# Minibinder edits against ribosomal protein bS16

The binder covered a surface of bS16, a protein of the bacterial small ribosomal subunit, made up of strands, an adjoining loop and a helix. Nonpolar side chains lay among charged ones there.

Target sequence: MAVTLRLARHGQKKRPFYRIVAADKSCRRDGRFLEIVGTYNPMVDPADVTLKEDRVKHWIDRGATTSELVRSLIRKKIPGYLESIEEKRRSKIQLLRKKRKERAASR

Starting 70-residue binder: MLSEEERREFIAVSAYVLARLMGEEGDLPAFYRYVERLFRSGRSAEEIREKWNETFDFDEFFERARRELQ

Backbone model:
């Protein structure tokens, strides 16, 4: 199951508010989701953003993707976190390639 | 202080940015009305821009959208 962190629209048409949700990528935008990990309403003053940092990290650590806006929200609210995850993933890929090369060479 | 033309551009580009980022491009007029309401409440474009930039990379998205719309 491929998971993404995205906005989910709620409220009435004239006064929408948004939840930030973990959802299966195959589900429709207004369909079911697995968990609410935050809220976002850019249309109120002041703009309202909440993130459940441990739940956001839980899903991203397990390979969840993010929409463009959610990525930007995370970069502002949890500085440096996404960058560290990308670095860890690159290092892991390089390690796996090294192990495959070593395994091939030992034969 | 923005001229009337600059204010109109800011509203149009901002509405486009918000609609696109929220995944609701088909409801662009609603975002246009939302941005207009912020001005009607007495806020300046600078105040609105600062508040958005506190939560996401608004300036980056705005400049990208402005170039696309030229």
């Amino acid at each position: 199951m491929a998971v993404t962190l995205r906005l989910a629209r709620h409220g009435q048409k004239k006064r929408p508010f948004y939840r930030i949700v973990a959802a299966d990528k195959s589900c429709r935008r207004d369909g079911r989701f697995l968990e609410i990990v935050g809220t976002y309403n850019p249309m109120v003053d002041p703009a309202d953003v909440t993130l459940k940092e441990d739940r956001v990290k839980h899903w991203i650590d397990r390979g969840a993707t993010t929409s463009e806006l959610v990525r930007s929200l995370i970069r502002k609210k949890i500085p440096g976190y996404l960058e560290s995850i990308e670095e860890k993933r690159r290092s892991k890929i390089q390690l796996l390639r090294k192990k495959r090369k070593e395994r091939a060479a030992s034969r | 202080m923005l001229s009337e033309e600059e204010r109109r551009e800011f509203i149009a580009v901002s509405a486009y940015v918000l609609a696109r980022l929220m995944g609701e491009e088909g409801d662009l007029p609603a975002f246009y009305r939302y941005v207009e309401r912020l001005f009607r409440s007495g806020r300046s474009a600078e105040e609105i821009r600062e508040k958005w930039n506190e939560t996401f990379d608004f300036d980056e998205f705005f400049e990208r959208a402005r170039r696309e719309l030229q």

All structures and binding outcomes were computed, and none was measured. Each design was built on and compared with the incumbent, the best design so far. Residues belong to the binder unless assigned to the target.

## Helices 1 and 2

With Met22 to Ala and Thr55 to Arg, predicted recognition of the target was far poorer. Met22, in helix 1, had contacted target Leu7, Tyr18, Tyr40, Pro42 and Leu69, while Thr55, in helix 3, had met target Val49. No reliable pose emerged. Either lost bulk or a charge near nonpolar groups could have been responsible.

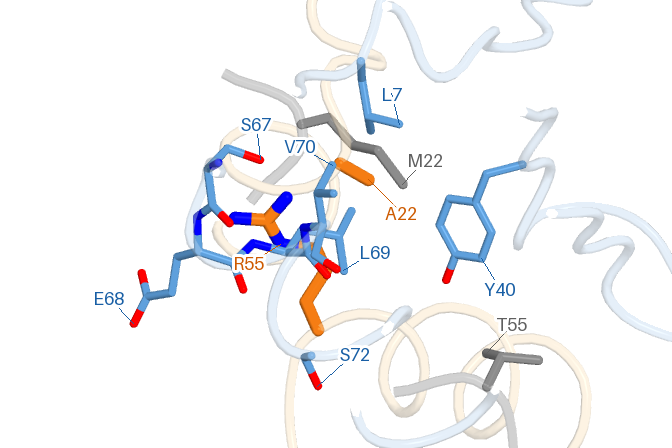
Met22 to Ala and Thr55 to Arg, overlaid on the earlier pose near target Leu7, Tyr40 and Leu69, with old side chains gray, new ones orange and target residues blue. Dashes in these pictures mark polar contacts in a single prediction; the text goes by what most predictions agree on, which may be fewer bonds.

Met22 to Val with Ala30 to Gln stabilized the modelled complex, and this design became the incumbent. Val22 retained target Leu7, Tyr18 and Tyr40, and its backbone hydrogen-bonded to target Arg29. In helix 2, Gln30 reached target Pro16 and Met43, where alanine had made no lasting contact. Either edit may have supplied the gain.

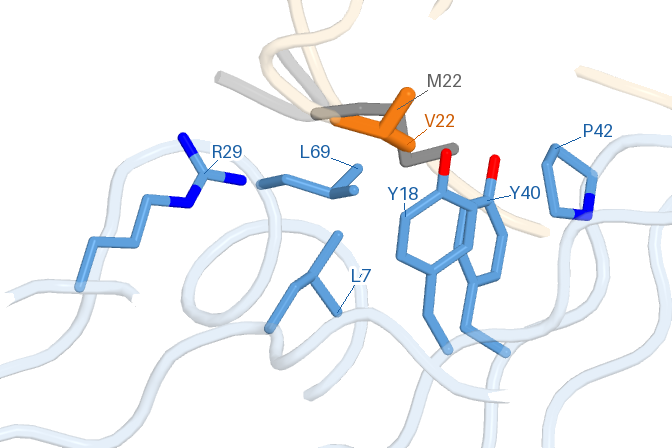
Met22 to Val near target Leu7, Tyr18, Arg29 and Tyr40.

The Phe31 to Met, Arg43 to Ala variant was predicted to lose much affinity. Phe31, in helix 2, had rested on target Met43, and the loop residue Arg43 had formed a salt bridge with target Asp45. With both ring and charge removed, the binder could not be placed reliably.

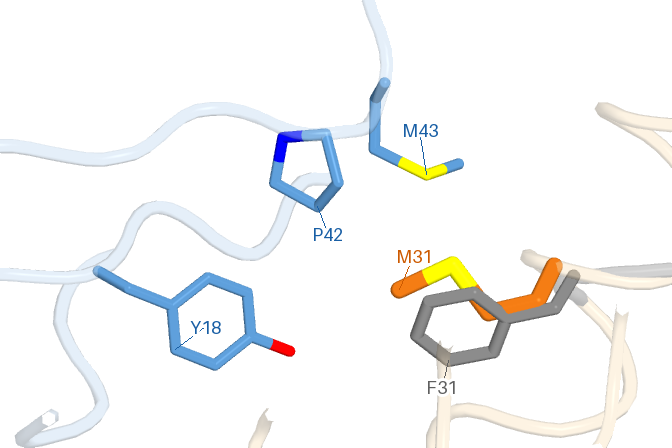
Phe31 to Met beside target Tyr18, Pro42 and Met43.

Gly26 to Ala, in helix 2, favored predicted binding and was carried forward. Neither residue touched the target consistently. Phe31 gained target Pro42, while Glu24 lost its bonds to target Arg9 and Tyr18. Alanine suits helices better than glycine does, so the benefit may have come from a steadier helix.

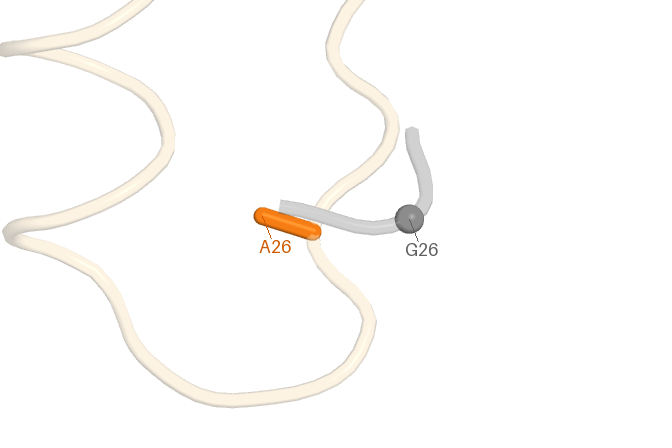
Gly26 to Ala, with the old binder overlaid on the new pose and no target residue close enough to draw.

## Helix 3 and the neighboring contacts

For Ser14 to Ala with Thr55 to Val, computed binding improved, and both edits were kept. Position 14, in helix 1, stayed clear of the target. Val55 added target Ala47 to the existing contact with target Val49. A methyl in place of a hydroxyl plausibly suited these nonpolar partners, although its effect was not isolated.

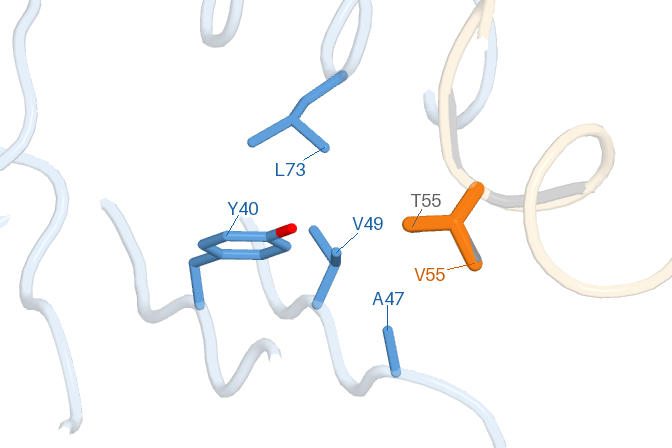
Thr55 to Val near target Ala47 and Val49.

In the Glu25 to Asn, Phe31 to Met variant, modelled recognition was far poorer. Glu25, in helix 2, had only grazed target Arg9, whereas Phe31 had lain against target Pro42 and Met43. The pose was again uncertain. Both designs containing Met31 had fared badly, suggesting that a flexible chain was a poor substitute for the ring.

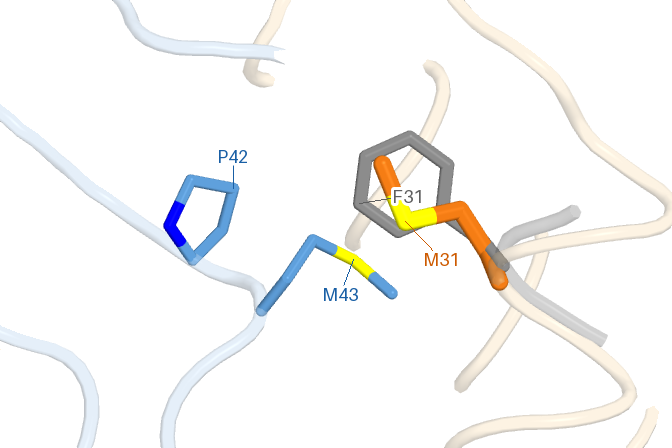
Phe31 to Met beside target Pro42 and Met43.

Gln30 to Tyr with Tyr34 to Val destabilized the predicted complex. Tyr30 contacted target Pro16, Pro42 and Met43 but lacked glutamine's hydrogen bonds to the backbone of target Lys13 and Lys14. Val34, also in helix 2, barely reached target Met43 and lost tyrosine's bond to the backbone of target Val44. The added nonpolar contact apparently could not offset these losses.

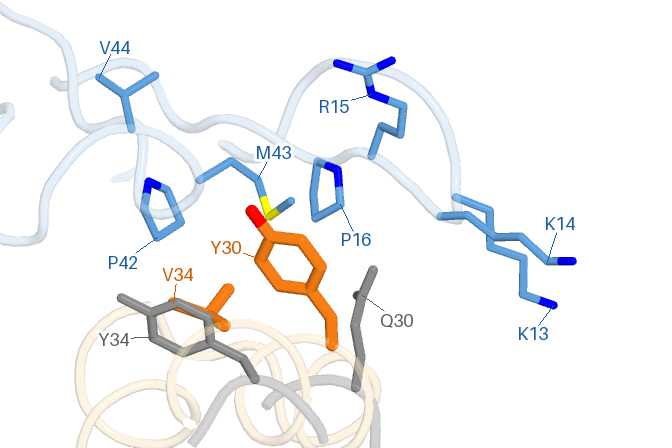
Gln30 to Tyr and Tyr34 to Val near target Lys13, Lys14, Pro16, Met43 and Val44.

The Val55 to Tyr, Arg64 to His variant was expected to lose affinity. Tyr55 met the same target residues as valine, Ala47 and Val49. In helix 4, the shorter, largely neutral His64 gave up arginine's salt bridge with target Glu68, a plausible cause, though the bulk of Tyr55 may also have mattered.

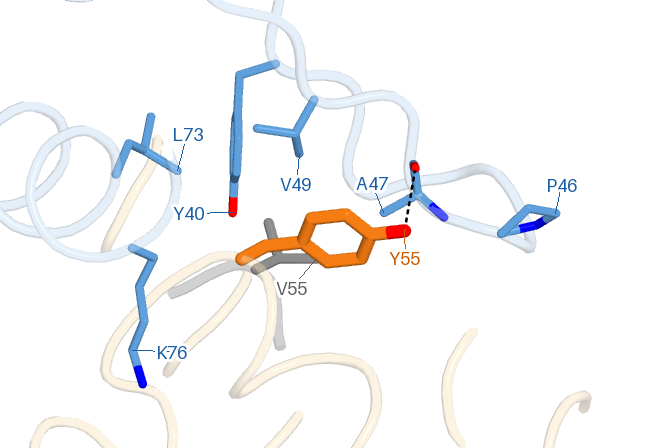
Val55 to Tyr near target Ala47, Val49 and Leu73.

Glu24 to Asp with Asp27 to Ala favored modelled binding, giving a new incumbent. In the loop after helix 1, Glu24 had only brushed target Arg29, but the shorter Asp24 formed a salt bridge with target Arg9 and a hydrogen bond to target Tyr18. Ala27, in helix 2, met target Pro16, where aspartate had lacked a stable partner. Tyr34 also gained a bond to the backbone of target Asp45. The two edits were not tested separately.

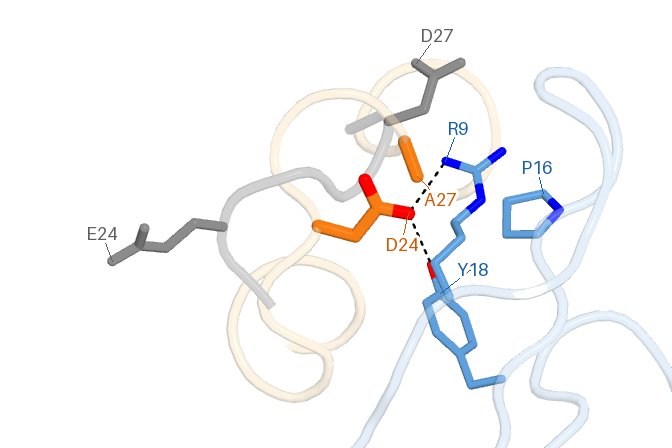
Glu24 to Asp and Asp27 to Ala near target Arg9, Pro16 and Tyr18, with the old binder overlaid on the new pose.

For Phe31 to Ala with Val55 to Thr, predicted binding worsened sharply. Ala31 lost target Pro42 and scarcely reached target Met43, while position 55 shifted from target Ala47 to Val49. Removal of the ring was the likelier cause, since earlier incumbents had accommodated Thr55.

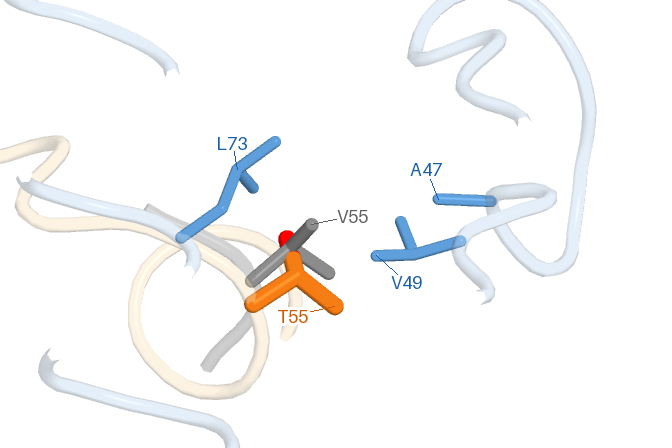
Val55 to Thr near target Ala47, Val49 and Leu73.

## Around target Tyr40 and Leu69

In the Leu21 to Ala variant, predicted recognition was essentially intact, and the incumbent stood. Both side chains, in helix 1, touched target Leu69, which Phe61 now also contacted. Leucine's extra bulk thus appeared dispensable.

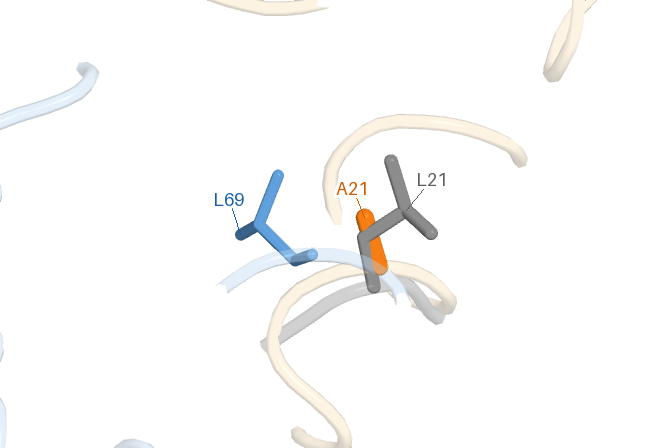
Leu21 to Ala beside target Leu69.

Trp52 to Tyr with Val55 to Thr left the modelled complex about as stable, and neither edit was kept. Unlike tryptophan, Tyr52 in helix 3 contacted target Pro42 and hydrogen-bonded to its backbone. Thr55 met target Ala47 and Val49. However, Tyr34 and Leu38 lost contacts with target Val44 and Asp45, so gains and losses may have cancelled.

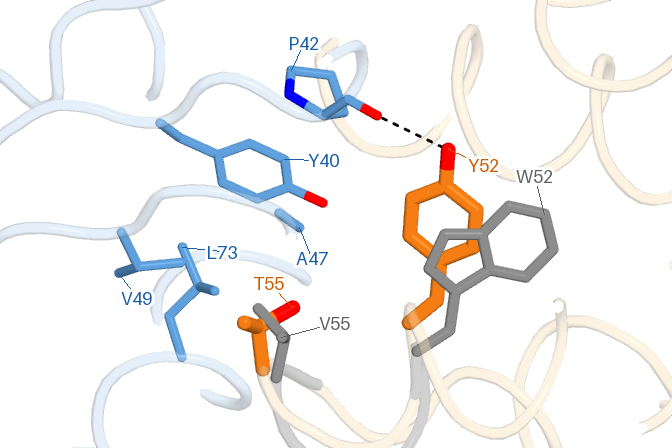
Trp52 to Tyr and Val55 to Thr near target Pro42, Ala47 and Val49.

The Leu18 to Glu, Leu21 to Lys variant was predicted to lose affinity. Position 18, in helix 1, remained marginal, grazing target Pro42 instead of Tyr40. Lys21 kept target Leu69 and added a hydrogen bond to target Tyr40. Placing two charges beside a nonpolar patch probably cost more than that bond returned.

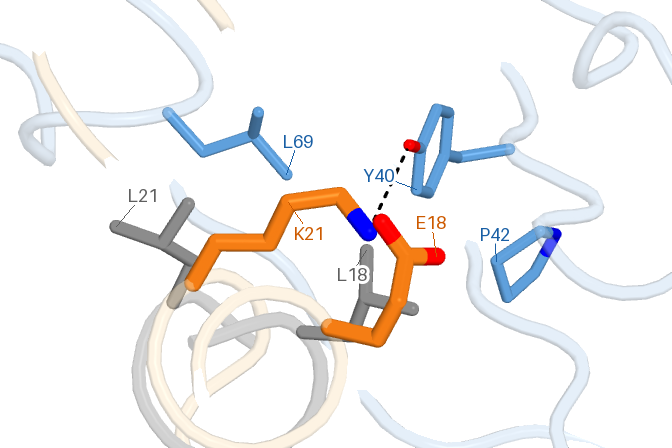
Leu18 to Glu and Leu21 to Lys near target Tyr40, Pro42 and Leu69.

Leu21 to Phe with Phe61 to Trp strongly disfavored computed binding. Phe21 still touched target Leu69. Trp61, in helix 4, kept target Glu68 but moved from target Ser72 to Leu69, and Tyr34 lost contacts with target Val44 and Asp45. Two enlarged side chains may have crowded one site, although the contacts alone did not explain so large a drop.

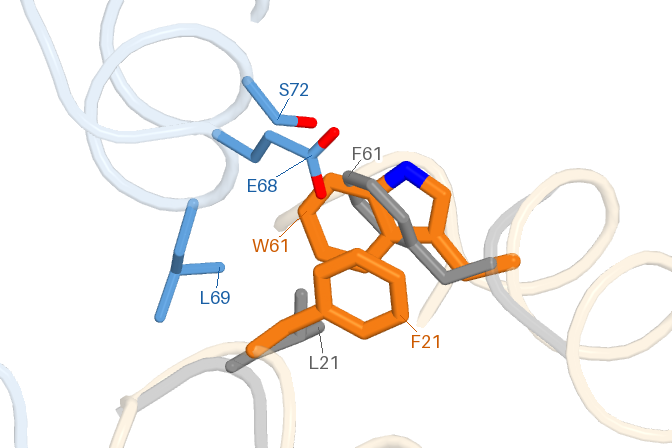
Leu21 to Phe and Phe61 to Trp near target Glu68, Leu69 and Ser72.

## The target's Asp45 loop and the binder helices nearby

For Tyr34 to Phe with Leu38 to His, modelled binding worsened. Phe34 still lay against target Met43 and Val44 but, lacking a hydroxyl, no longer bonded to the backbone of target Val44 and Asp45. His38, in helix 2, preserved leucine's contact with target Asp45 and added a hydrogen bond, which apparently did not compensate.

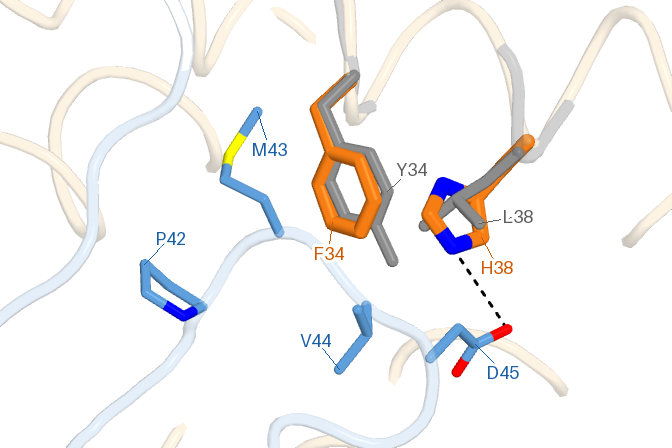
Tyr34 to Phe and Leu38 to His near target Met43, Val44 and Asp45.

In the Glu50 to Ala variant, predicted recognition was about the same, and the edit was not kept. Neither side chain at this helix 3 position engaged the target consistently, which fitted the neutral outcome.

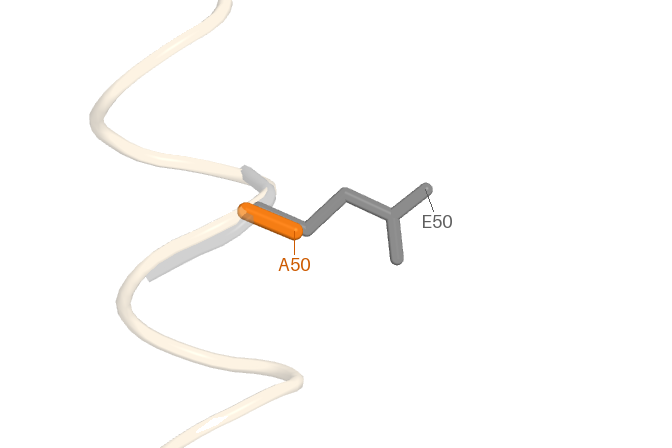
Glu50 to Ala, with no target residue close enough to draw.

Leu38 to Glu destabilized the modelled complex. Where leucine had rested on target Asp45, glutamate brought a second negative charge close to it. Tyr34 also lost its contact with target Val44 and its bond to the backbone of target Asp45, consistent with repulsion disturbing the fit along this loop.

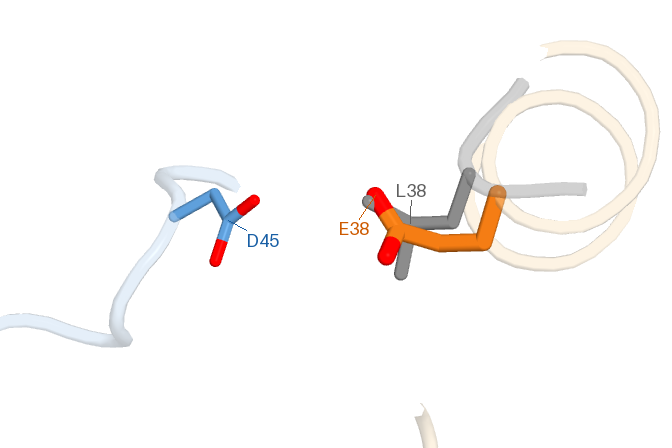
Leu38 to Glu beside target Asp45.

## What the target wants from a binder

The best design combined Ser14 to Ala, Met22 to Val, Glu24 to Asp, Gly26 to Ala, Asp27 to Ala, Ala30 to Gln and Thr55 to Val. It had a confidently modelled interface and was predicted to bind far better than the starting binder.

Final sequence: MLSEEERREFIAVAAYVLARLVGDEAALPQFYRYVERLFRSGRSAEEIREKWNEVFDFDEFFERARRELQ

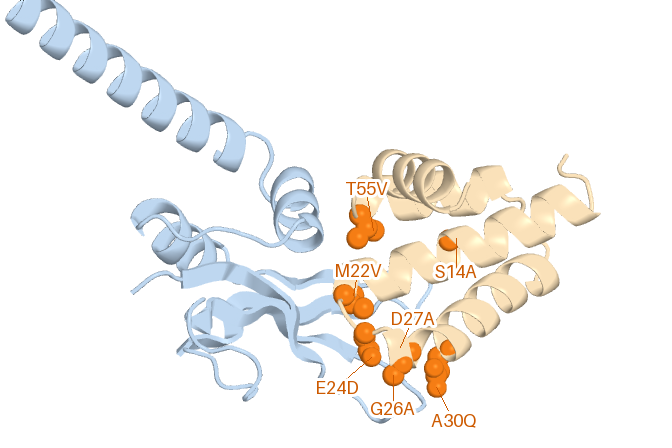
The final complex, with the target pale blue, the binder pale orange and side chains that differ from the start shown as orange spheres.

The predictions favored nonpolar packing at the center: Val22 against target Leu7, Tyr18 and Tyr40, and an aromatic ring at 31 against target Pro42 and Met43. They favored side chains that hydrogen-bond to the target backbone, Gln30 and Tyr34, and complementary charges, with Asp24 facing target Arg9, Arg43 facing target Asp45 and Arg64 facing target Glu68. Asp57, never edited, paired with target Arg75 and Lys76. Alanine suited helical position 26, leucine suited 38, and modest side chains sufficed at 21, 27 and 55.

The predictions disfavored removing the ring at 31, placing an acid at 38, and adding charges or bulky rings around target Leu69. Most of these preferences were inferred from paired edits, so the contribution of each residue remained uncertain.